# Side-chain chemistry at an antibody interface with a Halorientalis NAD-binding protein

The site on this NAD-binding protein from Halorientalis posed a problem of mixed chemistry. Acidic side chains lay among small nonpolar residues and exposed backbone, so an antibody Fv had to accommodate charge, packing and hydrogen bonding together. Every structure and effect described here was computed, not measured.

Target sequence, possibly a single domain: MTLVKKGRPSLGCSGDSPTVVVVGRRAAKALAVHLDETTTVRYASSDQQLVRQATNAGLDAGCVDETDAGSLCPVTEHADAAVVVFDSNRSTLLTAQLLRVCCNVEDVFATVTEPAHVDAFEGTGIRLLDTQSWLAGIVREELALSAVDA

Starting Fv: VH: QVQLVQSGAEVRKPGASVTVSCKTSGYSAFKNSIVWVRQAPGQGLEWMGVIYLNDGKTYFAQKFKGRVTLTRDTSTSTVFMELSSLRSDDTAIYYCARLQWLAYGSKSTYVFYFWGQGTLVTVSS VL: DIVMTQSPLSLPVTPGEAASISCRSSQSLVNDKGNNLLDWYLQKPGQSPQLLIYLASERATGVPHRFSGSGSGTEFTLKISRVEAEDVGVYYCMQNLEGYTFGQGTKVEIK

Predicted structure:
């Protein structure tokens, strides 16, 4: 056997591993599309329609059970990081913890959409991205700049 | 949408070389590996080789080793396939295709998902 | 070198009938993770090939449910439950365990 196998023939040290895996639904797909402009991305979701849309757009994408480590871990193998994006902090925490604890992903980022219950992520080693608070801050600065002009 | 657009038809004499280009366009177009597949008139599909766009490494079917060269130009999102020492039985349509990672549950693979339109290469005296 | 053998090579069908295409490999296509690395492609007249089935049994995006793949190891089958006029073309199996090898193709025609 030489170097040609499995459509990605290498000696187990493939350069095709994703830099980041993004897990979630519609918002996760949107994030994955943007990140893919500058890095190597895989998108994973239990929503088969979103996976089909991502695949047709040219993104590496797979249909997984977001609540099952057996489904998640293979997708994140050799990835540098994972980003978890769900509409609820509970779903986000569950999937992020599976990735961190069961799949041994070193850098797990989780987006949170509500200020309540962010303390449930304390001590988990998961890095929080409070996207709504950050966006609100940007809007406030733009509004303040308009108001401060004298 | 990802599109692979190949260069136009070519006519060559035996012993010459030919180069077919495959330009990728669209969102996320030039990140995945490109394979080359040919089809002689009235015949089946035959894989020739692959170029990995991450590191530029190439691998070839044994039949084509020594005659096929695959190169890339990342600034133009283009892959080039050169076939040398042409023979009349090299007359074929040459396709490029882009590998796409797909997964279902715990299983994954790479498939030839996006295909170019094909380039007819005719080798005749 | 893995050899892929399809049968039949020509398959005339009446519209609405079922069709079955067999693909046999010279060695098991099961990888170290238990996956069957066998895909099916369709080439319609005058077109580039298109993916139908991957991992032996999974339908690609947009492929109608009348197409189904089955099998494991060295024996694989593609079935079309009710052939339609748009299904004419040449069907190829392909192994991707060690390099890539297509079967000879099965030409499906309306009779």
């Amino acid at each position: 056997m030489t170097l040609v196998k499995k459509g990605r023939p290498s000696l187990g040290c493939s350069g095709d591993s994703p830099t980041v895996v993004v897990v979630g639904r519609r918002a996760a797909k949107a994030l994955a599309v943007h990140l893919d402009e500058t890095t190597t991305v895989r998108y994973a979701s239990s929503d088969q329609q979103l996976v089909r849309q991502a695949t047709n757009a040219g993104l590496d994408a797979g249909c997984v059970d977001e609540t099952d480590a057996g489904s998640l871990c293979p997708v994140t193998e050799h990835a540098d990081a994972a980003v978890v994006v769900f509409d609820s902090n509970r779903s986000t925490l569950l999937t992020a913890q599976l990735l961190r604890v069961c799949c041994n992903v070193e850098d797990v980022f989780a987006t949170v959409t509500e200020p309540a219950h962010v303390d449930a992520f304390e001590g988990t080693g998961i890095r929080l991205l409070d996207t709504q608070s950050w966006l609100a801050g940007i809007v406030r600065e733009e509004l303040a700049l308009s108001a401060v002009d004298a | 949408q990802v599109q692979l657009v190949q260069s136009g038809a070519e006519v060559r004499k035996p012993g010459a070389s030919v180069t077919v280009s495959c330009k990728t366009s669209g969102y996320s177009a030039f990140k995945n590996s490109i394979v080359w597949v040919r089809q002689a008139p009235g015949q089946g599909l035959e894989w020739m080789g692959v170029i990995y766009l991450n590191d530029g490494k190439t691998y070839f079917a044994q039949k084509f080793k020594g005659r096929v060269t695959l190169t890339r130009d990342t600034s133009t999102s283009t892959v080039f396939m050169e076939l040398s020492s042409l023979r009349s039985d090299d007359t074929a349509i040459y396709y490029c295709a882009r590998l796409q990672w797909l997964a279902y549950g715990s299983k994954s693979t790479y498939v030839f998902y996006f295909w170019g339109q094909g380039t007819l290469v005719t080798v005749s005296s | 070198d893995i050899v892929m053998t399809q049968s039949p090579l020509s398959l005339p069908v009446t519209p609405g009938e079922a069709a079955s295409i067999s693909c046999r490999s010279s060695q098991s296509l099961v990888n170290d993770k238990g996956n069957n690395l066998l895909d099916w492609y369709l080439q319609k007249p005058g077109q580039s090939p298109q993916l139908l089935i991957y991992l032996a049994s999974e339908r690609a995006t947009g492929v109608p449910h009348r197409f189904s793949g089955s099998g494991s190891g060295t024996e694989f089958t593609l079935k079309i439950s009710r052939v339609e006029a748009e299904d004419v073309g040449v069907y190829y199996c392909m192994q991707n365990l060690e390099g890539y090898t297509f079967g000879q193709g099965t030409k499906v025609e309306i009779k």

Numbering ran sequentially along each chain. Each variant was made from, and compared with, the best design up to that point, called the parent sequence.

## 1. VH S106F, Y110P and Y113Q

In CDR-H3, VH S106 grazed target G70, S71 and P74, VH Y110 hydrogen-bonded to target R42, and VH Y113 packed against target T55 and bonded to N56. Replacing all three was predicted to be strongly deleterious, and the parent was kept. No reliable pose emerged. Added bulk, a backbone constrained by proline or lost hydrogen bonds could each have been responsible.

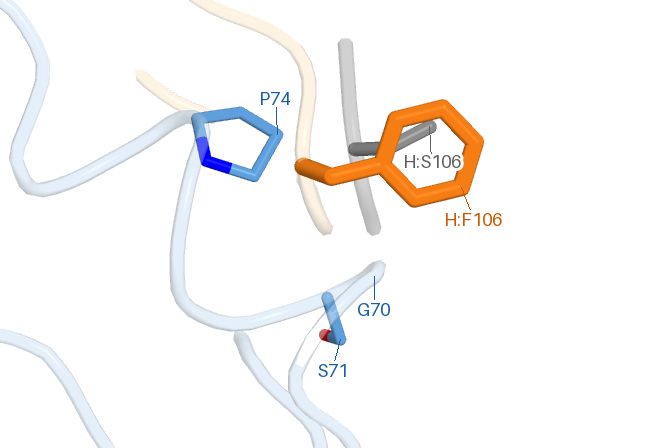
VH S106F beside target G70, S71 and P74, with the old side chain gray, the new one orange and target residues blue. In every panel, a dashed line is a polar contact in that particular model; the text follows the consensus of the predictions, so the two can differ.

## 2. VH F114L with VL L97W and Y100L

VH F114 rested on target N56 and G58, whereas neither VL residue had a stable contact. The combination was predicted to be neutral and was not adopted. VH L114 lost the ring's contacts, VL W97 only brushed target S10, and VL L100 stayed unengaged. New packing elsewhere, including VH L99 against target L11, may have compensated.

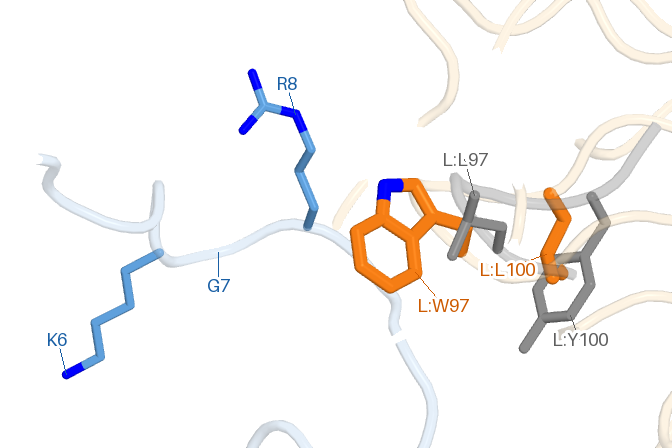
VL Y100L and L97W near target K6, G7 and R8.

## 3. VH L99D and Y113L

VH L99 had no persistent contact, while VH Y113 engaged target T55 and N56. The predicted effect was strongly negative, and the pair was discarded. No dependable pose was obtained. A carboxylate near the base of CDR-H3 might have disturbed the loop, but its effect was inseparable from the loss of the tyrosine.

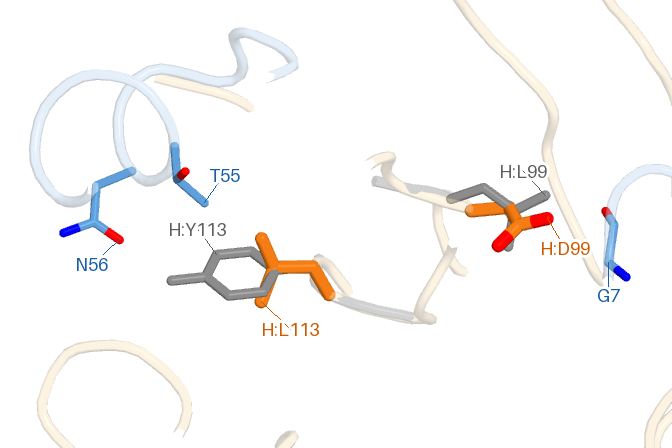
VH Y113L and L99D overlaid on the parent pose, with target G7, T55 and N56.

## 4. VL D32S

VL D32, in CDR-L1, made no lasting contact with the target. Its mutation was predicted to be neutral, leaving the parent in place. Serine was equally unengaged, suggesting that this charge mattered little.

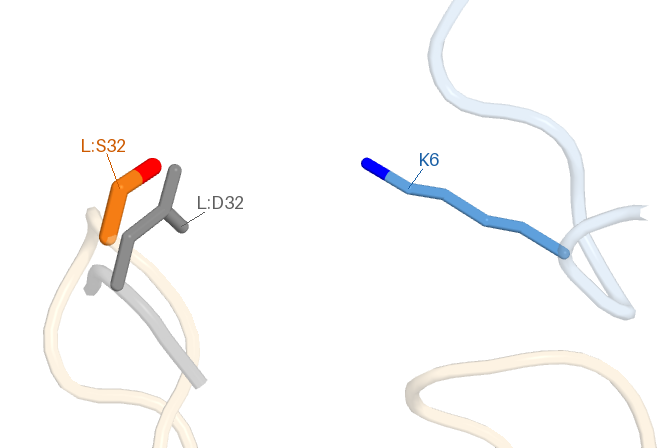
VL D32S near target K6.

## 5. VH Y27L

In CDR-H1, VH Y27 packed against target V33 and E37 and hydrogen-bonded to the V33 backbone and to E37. The leucine variant was expected to be a stronger binder and became the parent sequence. Leucine gave up those bonds but nestled against target V33, A57, G58 and L59, while VH K31 gained a salt bridge to target D36. A branched aliphatic group probably fitted this nonpolar patch better than a phenol.

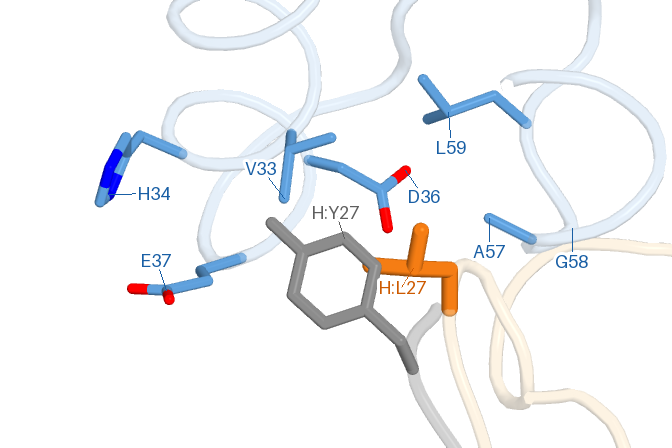
VH Y27L among target V33, D36, E37, A57, G58 and L59.

## 6. VH S33D

VH S33, also in CDR-H1, lacked a stable target contact. Aspartate was predicted to be deleterious and was rejected. It lay close to target D16, and the salt bridge between VH K31 and target D36 disappeared. Repulsion with nothing to offset it was a plausible cause.

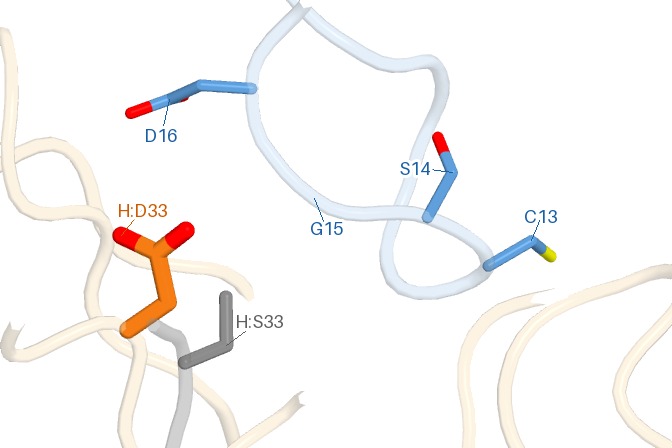
VH S33D beside target C13, S14, G15 and D16.

## 7. VH F30H and S106G

VH F30 had no consistent partner, and VH S106 skimmed target G70, S71 and P74. Together the mutations were predicted to be beneficial, and both were carried forward. VH H30 hydrogen-bonded to the target D36 backbone and packed against D36 and E37, while VH G106 kept the same faint contacts. A polar ring may have suited this acidic edge, although neither mutation was tested alone.

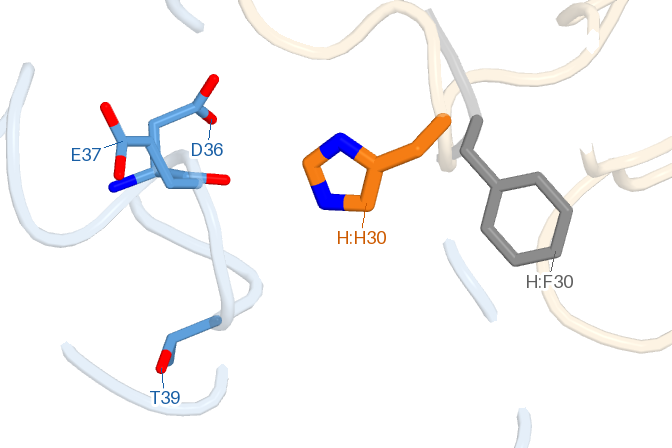
VH F30H beside target D36, E37 and T39.

## 8. VH S28G, N32R and G105L

VH S28 hydrogen-bonded to target D36 and the G58 backbone, VH N32 bonded to target D60, and VH G105 lightly touched target C63 and S71. The predicted effect was positive, and all three entered the parent sequence.

VH G28 relinquished the serine's bonds, but VH R32 formed salt bridges to target D36 and D60 and bonded to the G58 backbone. VH L105 made a backbone hydrogen bond with target C63 and packed against C63 and V64. Charge pairing and added nonpolar contact could both have helped, apparently outweighing packing lost by VH Q100 and W101.

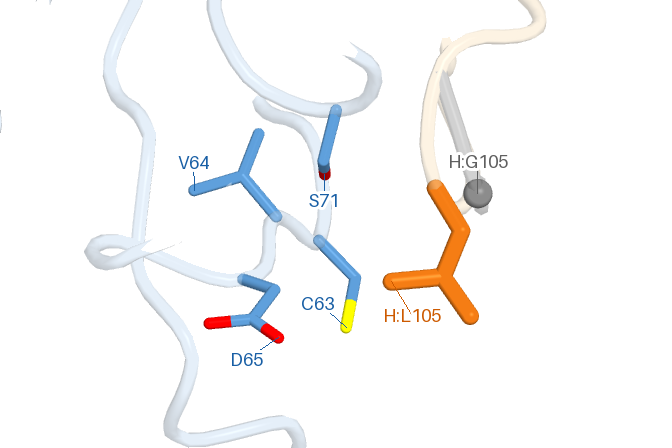
VH G105L with target C63, V64, D65 and S71.

## 9. VH S33D, Y52D and Y113G

VH S33 was unengaged, VH Y52 in CDR-H2 lay against target L11, and VH Y113 contacted target T55 and N56. This variant was predicted to be neutral and was not retained. The pose shifted, both aspartates merely grazed target S10, and the glycine made no stable contact. New backbone bonding, including VH A103 to target A61, may have compensated. VH Y113 thus appeared dispensable here, so its loss alone need not explain variants 1 and 3.

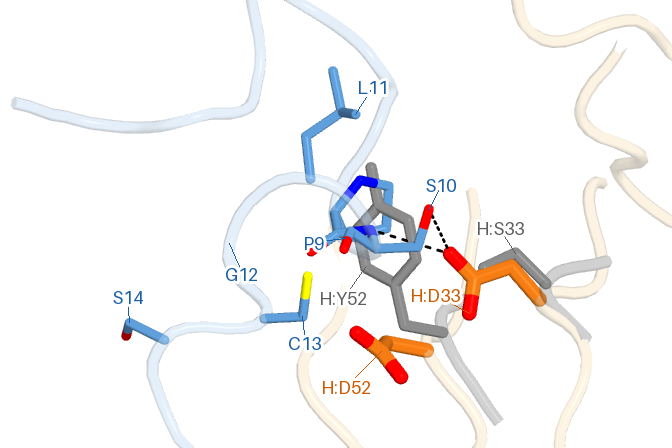
VH Y52D and S33D near target residues P9 to S14.

## 10. VH S33D

The unengaged VH S33 was again replaced alone, now in the parent from variant 8. The predicted effect was negligible, and serine stayed. Aspartate still approached target D16 but also formed a salt bridge with target R8. That attraction may have balanced the repulsion, which would explain the difference from variant 6.

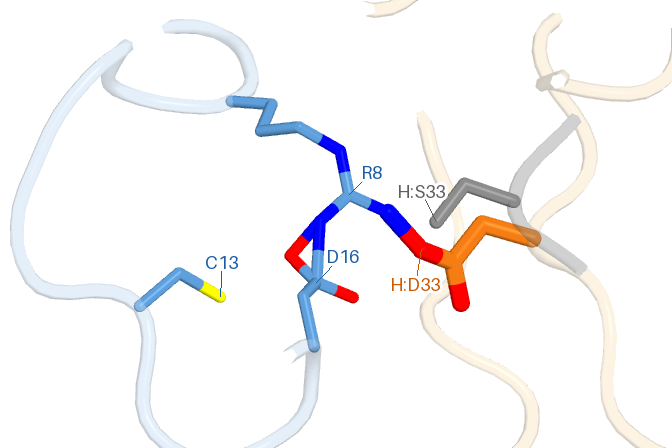
VH S33D with target R8, C13 and D16.

## 11. VH S33D and N54K

VH S33 had no steady partner, whereas VH N54 in CDR-H2 hydrogen-bonded to the target G15 backbone. The pair was predicted to be neutral and was set aside. Aspartate brushed target C13 and lysine brushed target T40, so neither new charge found a counterpart.

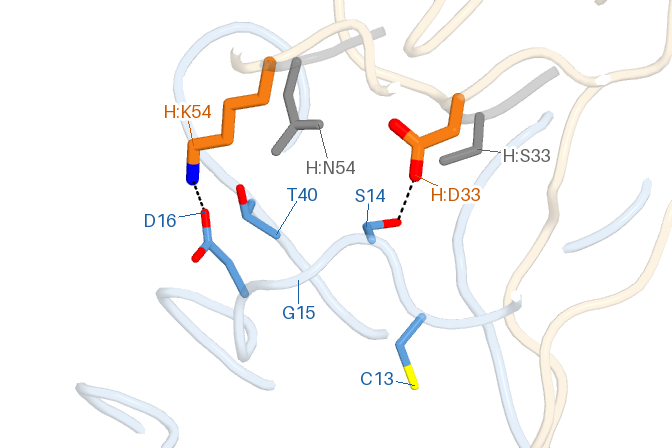
VH N54K and S33D near target C13 to D16 and T40.

## 12. VL R59L

VL R59, in CDR-L2, had no stable contact. Leucine left predicted binding essentially unchanged, and the parent stood. It too remained clear of the target, probably too distant for its chemistry to matter.

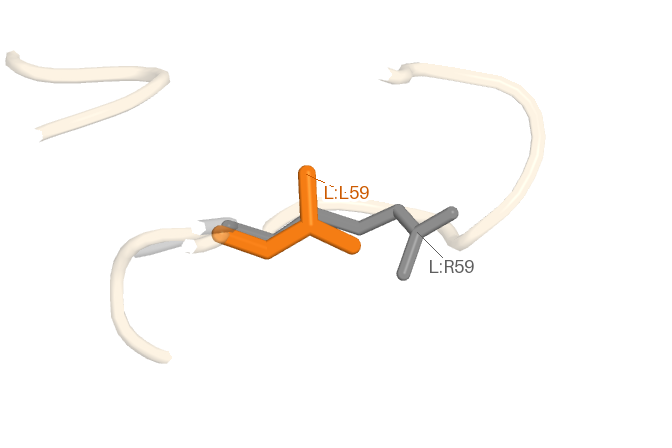
VL R59L, with no target residue near enough to be drawn.

## 13. VH N54K, Q100N and L102V

VH N54 and Q100 bonded to the backbone of target G15 and L59, respectively, and VH L102 packed against target T55. The variant was expected to be neither a stronger nor a weaker binder and was dropped. The shorter amide preserved its bond, whereas lysine only skimmed target S17 and valine target A61. Extra packing by VH K31 and W101 may have offset the losses.

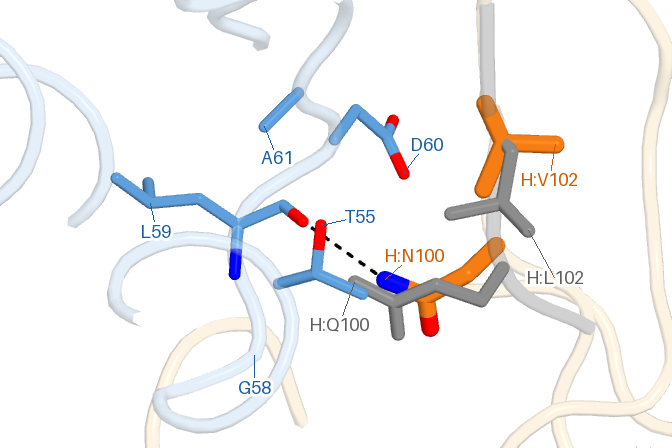
VH Q100N and L102V with target T55 and G58 to A61.

## 14. VH R98Y and G106V with VL G99P

VH R98 hydrogen-bonded to the target G58 backbone, VH G106 grazed target G70, S71 and P74, and VL G99 grazed target L11. The variant was expected to be a much weaker binder and was rejected. The pose moved, tyrosine found no steady partner, valine and proline made only glancing contacts, and VH L105 left target V64. Losing the arginine's bond or restricting two flexible glycine positions might have displaced the loops.

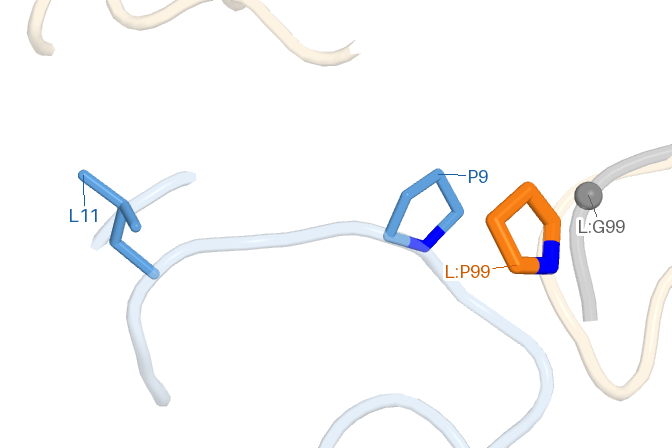
VL G99P near target P9 and L11.

## 15. VH S108P

VH S108, in CDR-H3, made no sustained contact. Proline was predicted to be neutral and was not kept. It just reached target P74, while VH Y104 lost its packing on target C63 and VH Y52, Y59 and W101 gained contacts. The loop seemed to tolerate rigidity here.

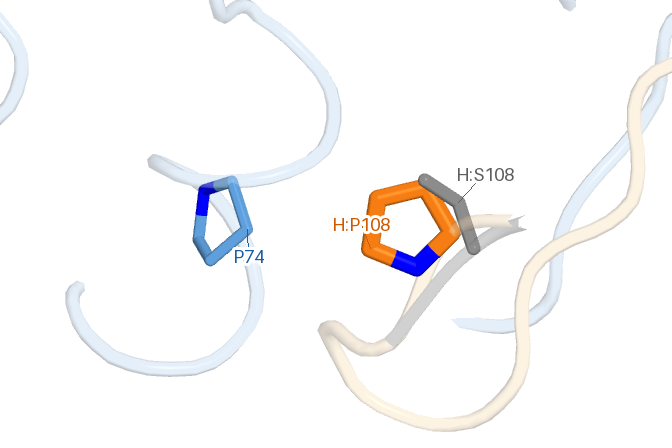
VH S108P beside target P74.

## 16. VH N54K

VH N54, bonded to the target G15 backbone, was mutated alone. No appreciable effect was predicted, and the parent was retained. The pose shifted and lysine hydrogen-bonded to target T40, apparently trading one polar contact for another of similar value.

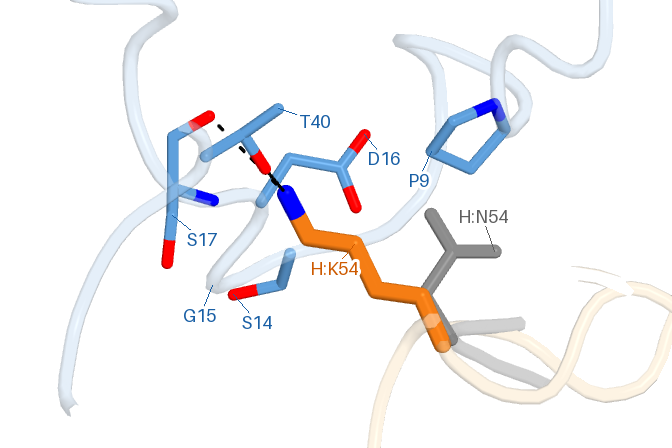
VH N54K with target S14 to S17 and T40.

## 17. VH V50T

VH V50, in CDR-H2, had no regular target contact. The similarly sized threonine was predicted to be neutral and was not adopted. Its hydroxyl found no partner on the target, which probably explained the indifference.

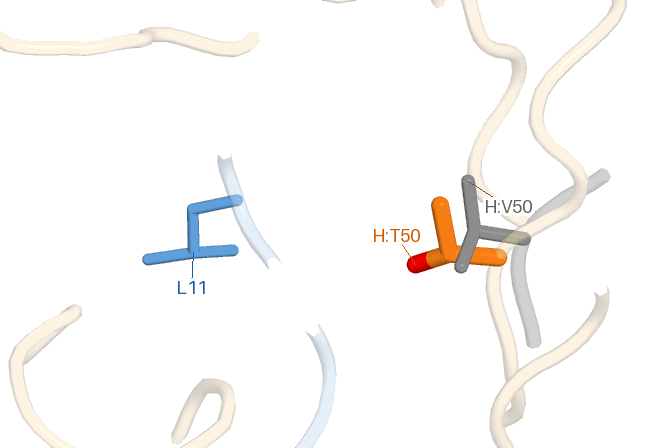
VH V50T near target L11.

## What the predictions favored at this site

The best design was variant 8, carrying VH Y27L, S28G, F30H, N32R, G105L and S106G. It had a confidently modelled interface and was expected to be a much stronger binder than the starting Fv.

Final Fv: VH: QVQLVQSGAEVRKPGASVTVSCKTSGLGAHKRSIVWVRQAPGQGLEWMGVIYLNDGKTYFAQKFKGRVTLTRDTSTSTVFMELSSLRSDDTAIYYCARLQWLAYLGKSTYVFYFWGQGTLVTVSS VL: DIVMTQSPLSLPVTPGEAASISCRSSQSLVNDKGNNLLDWYLQKPGQSPQLLIYLASERATGVPHRFSGSGSGTEFTLKISRVEAEDVGVYYCMQNLEGYTFGQGTKVEIK

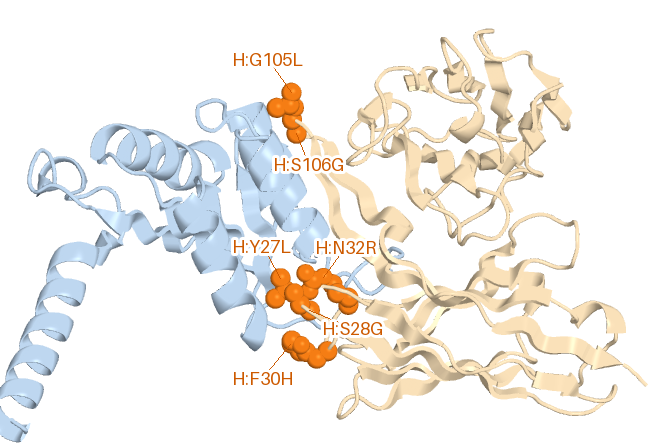
The final complex, with the target pale blue, the binder pale orange and side chains differing from the start as orange spheres.

In CDR-H1, the predictions favored an aliphatic side chain at VH 27 against target V33, A57, G58 and L59, the only gain traced to a single mutation. They also favored basic residues at VH 31 and 32, facing target D36 and D60. The contact first made by VH H30 was not prominent in the final model, leaving its role uncertain.

CDR-H3 supplied backbone recognition and packing. VH R98 and Q100 donated hydrogen bonds to the backbone of target G58 and L59, VH W101 laid a large aromatic ring against target R42, D60, A61 and V75, and VH A103 and L105 paired with the target C63 backbone, the leucine also covering V64. At the periphery, aromatic residues surrounded target L11 and VL K33 paired with target E77.

The predictions disfavored an uncompensated acid at VH 33, near target D16. Larger residues at VH 106, aspartate at VH 99, tyrosine at VH 98 and proline at VH 110 or VL 99 also warranted caution, although each appeared only within a strongly deleterious combination.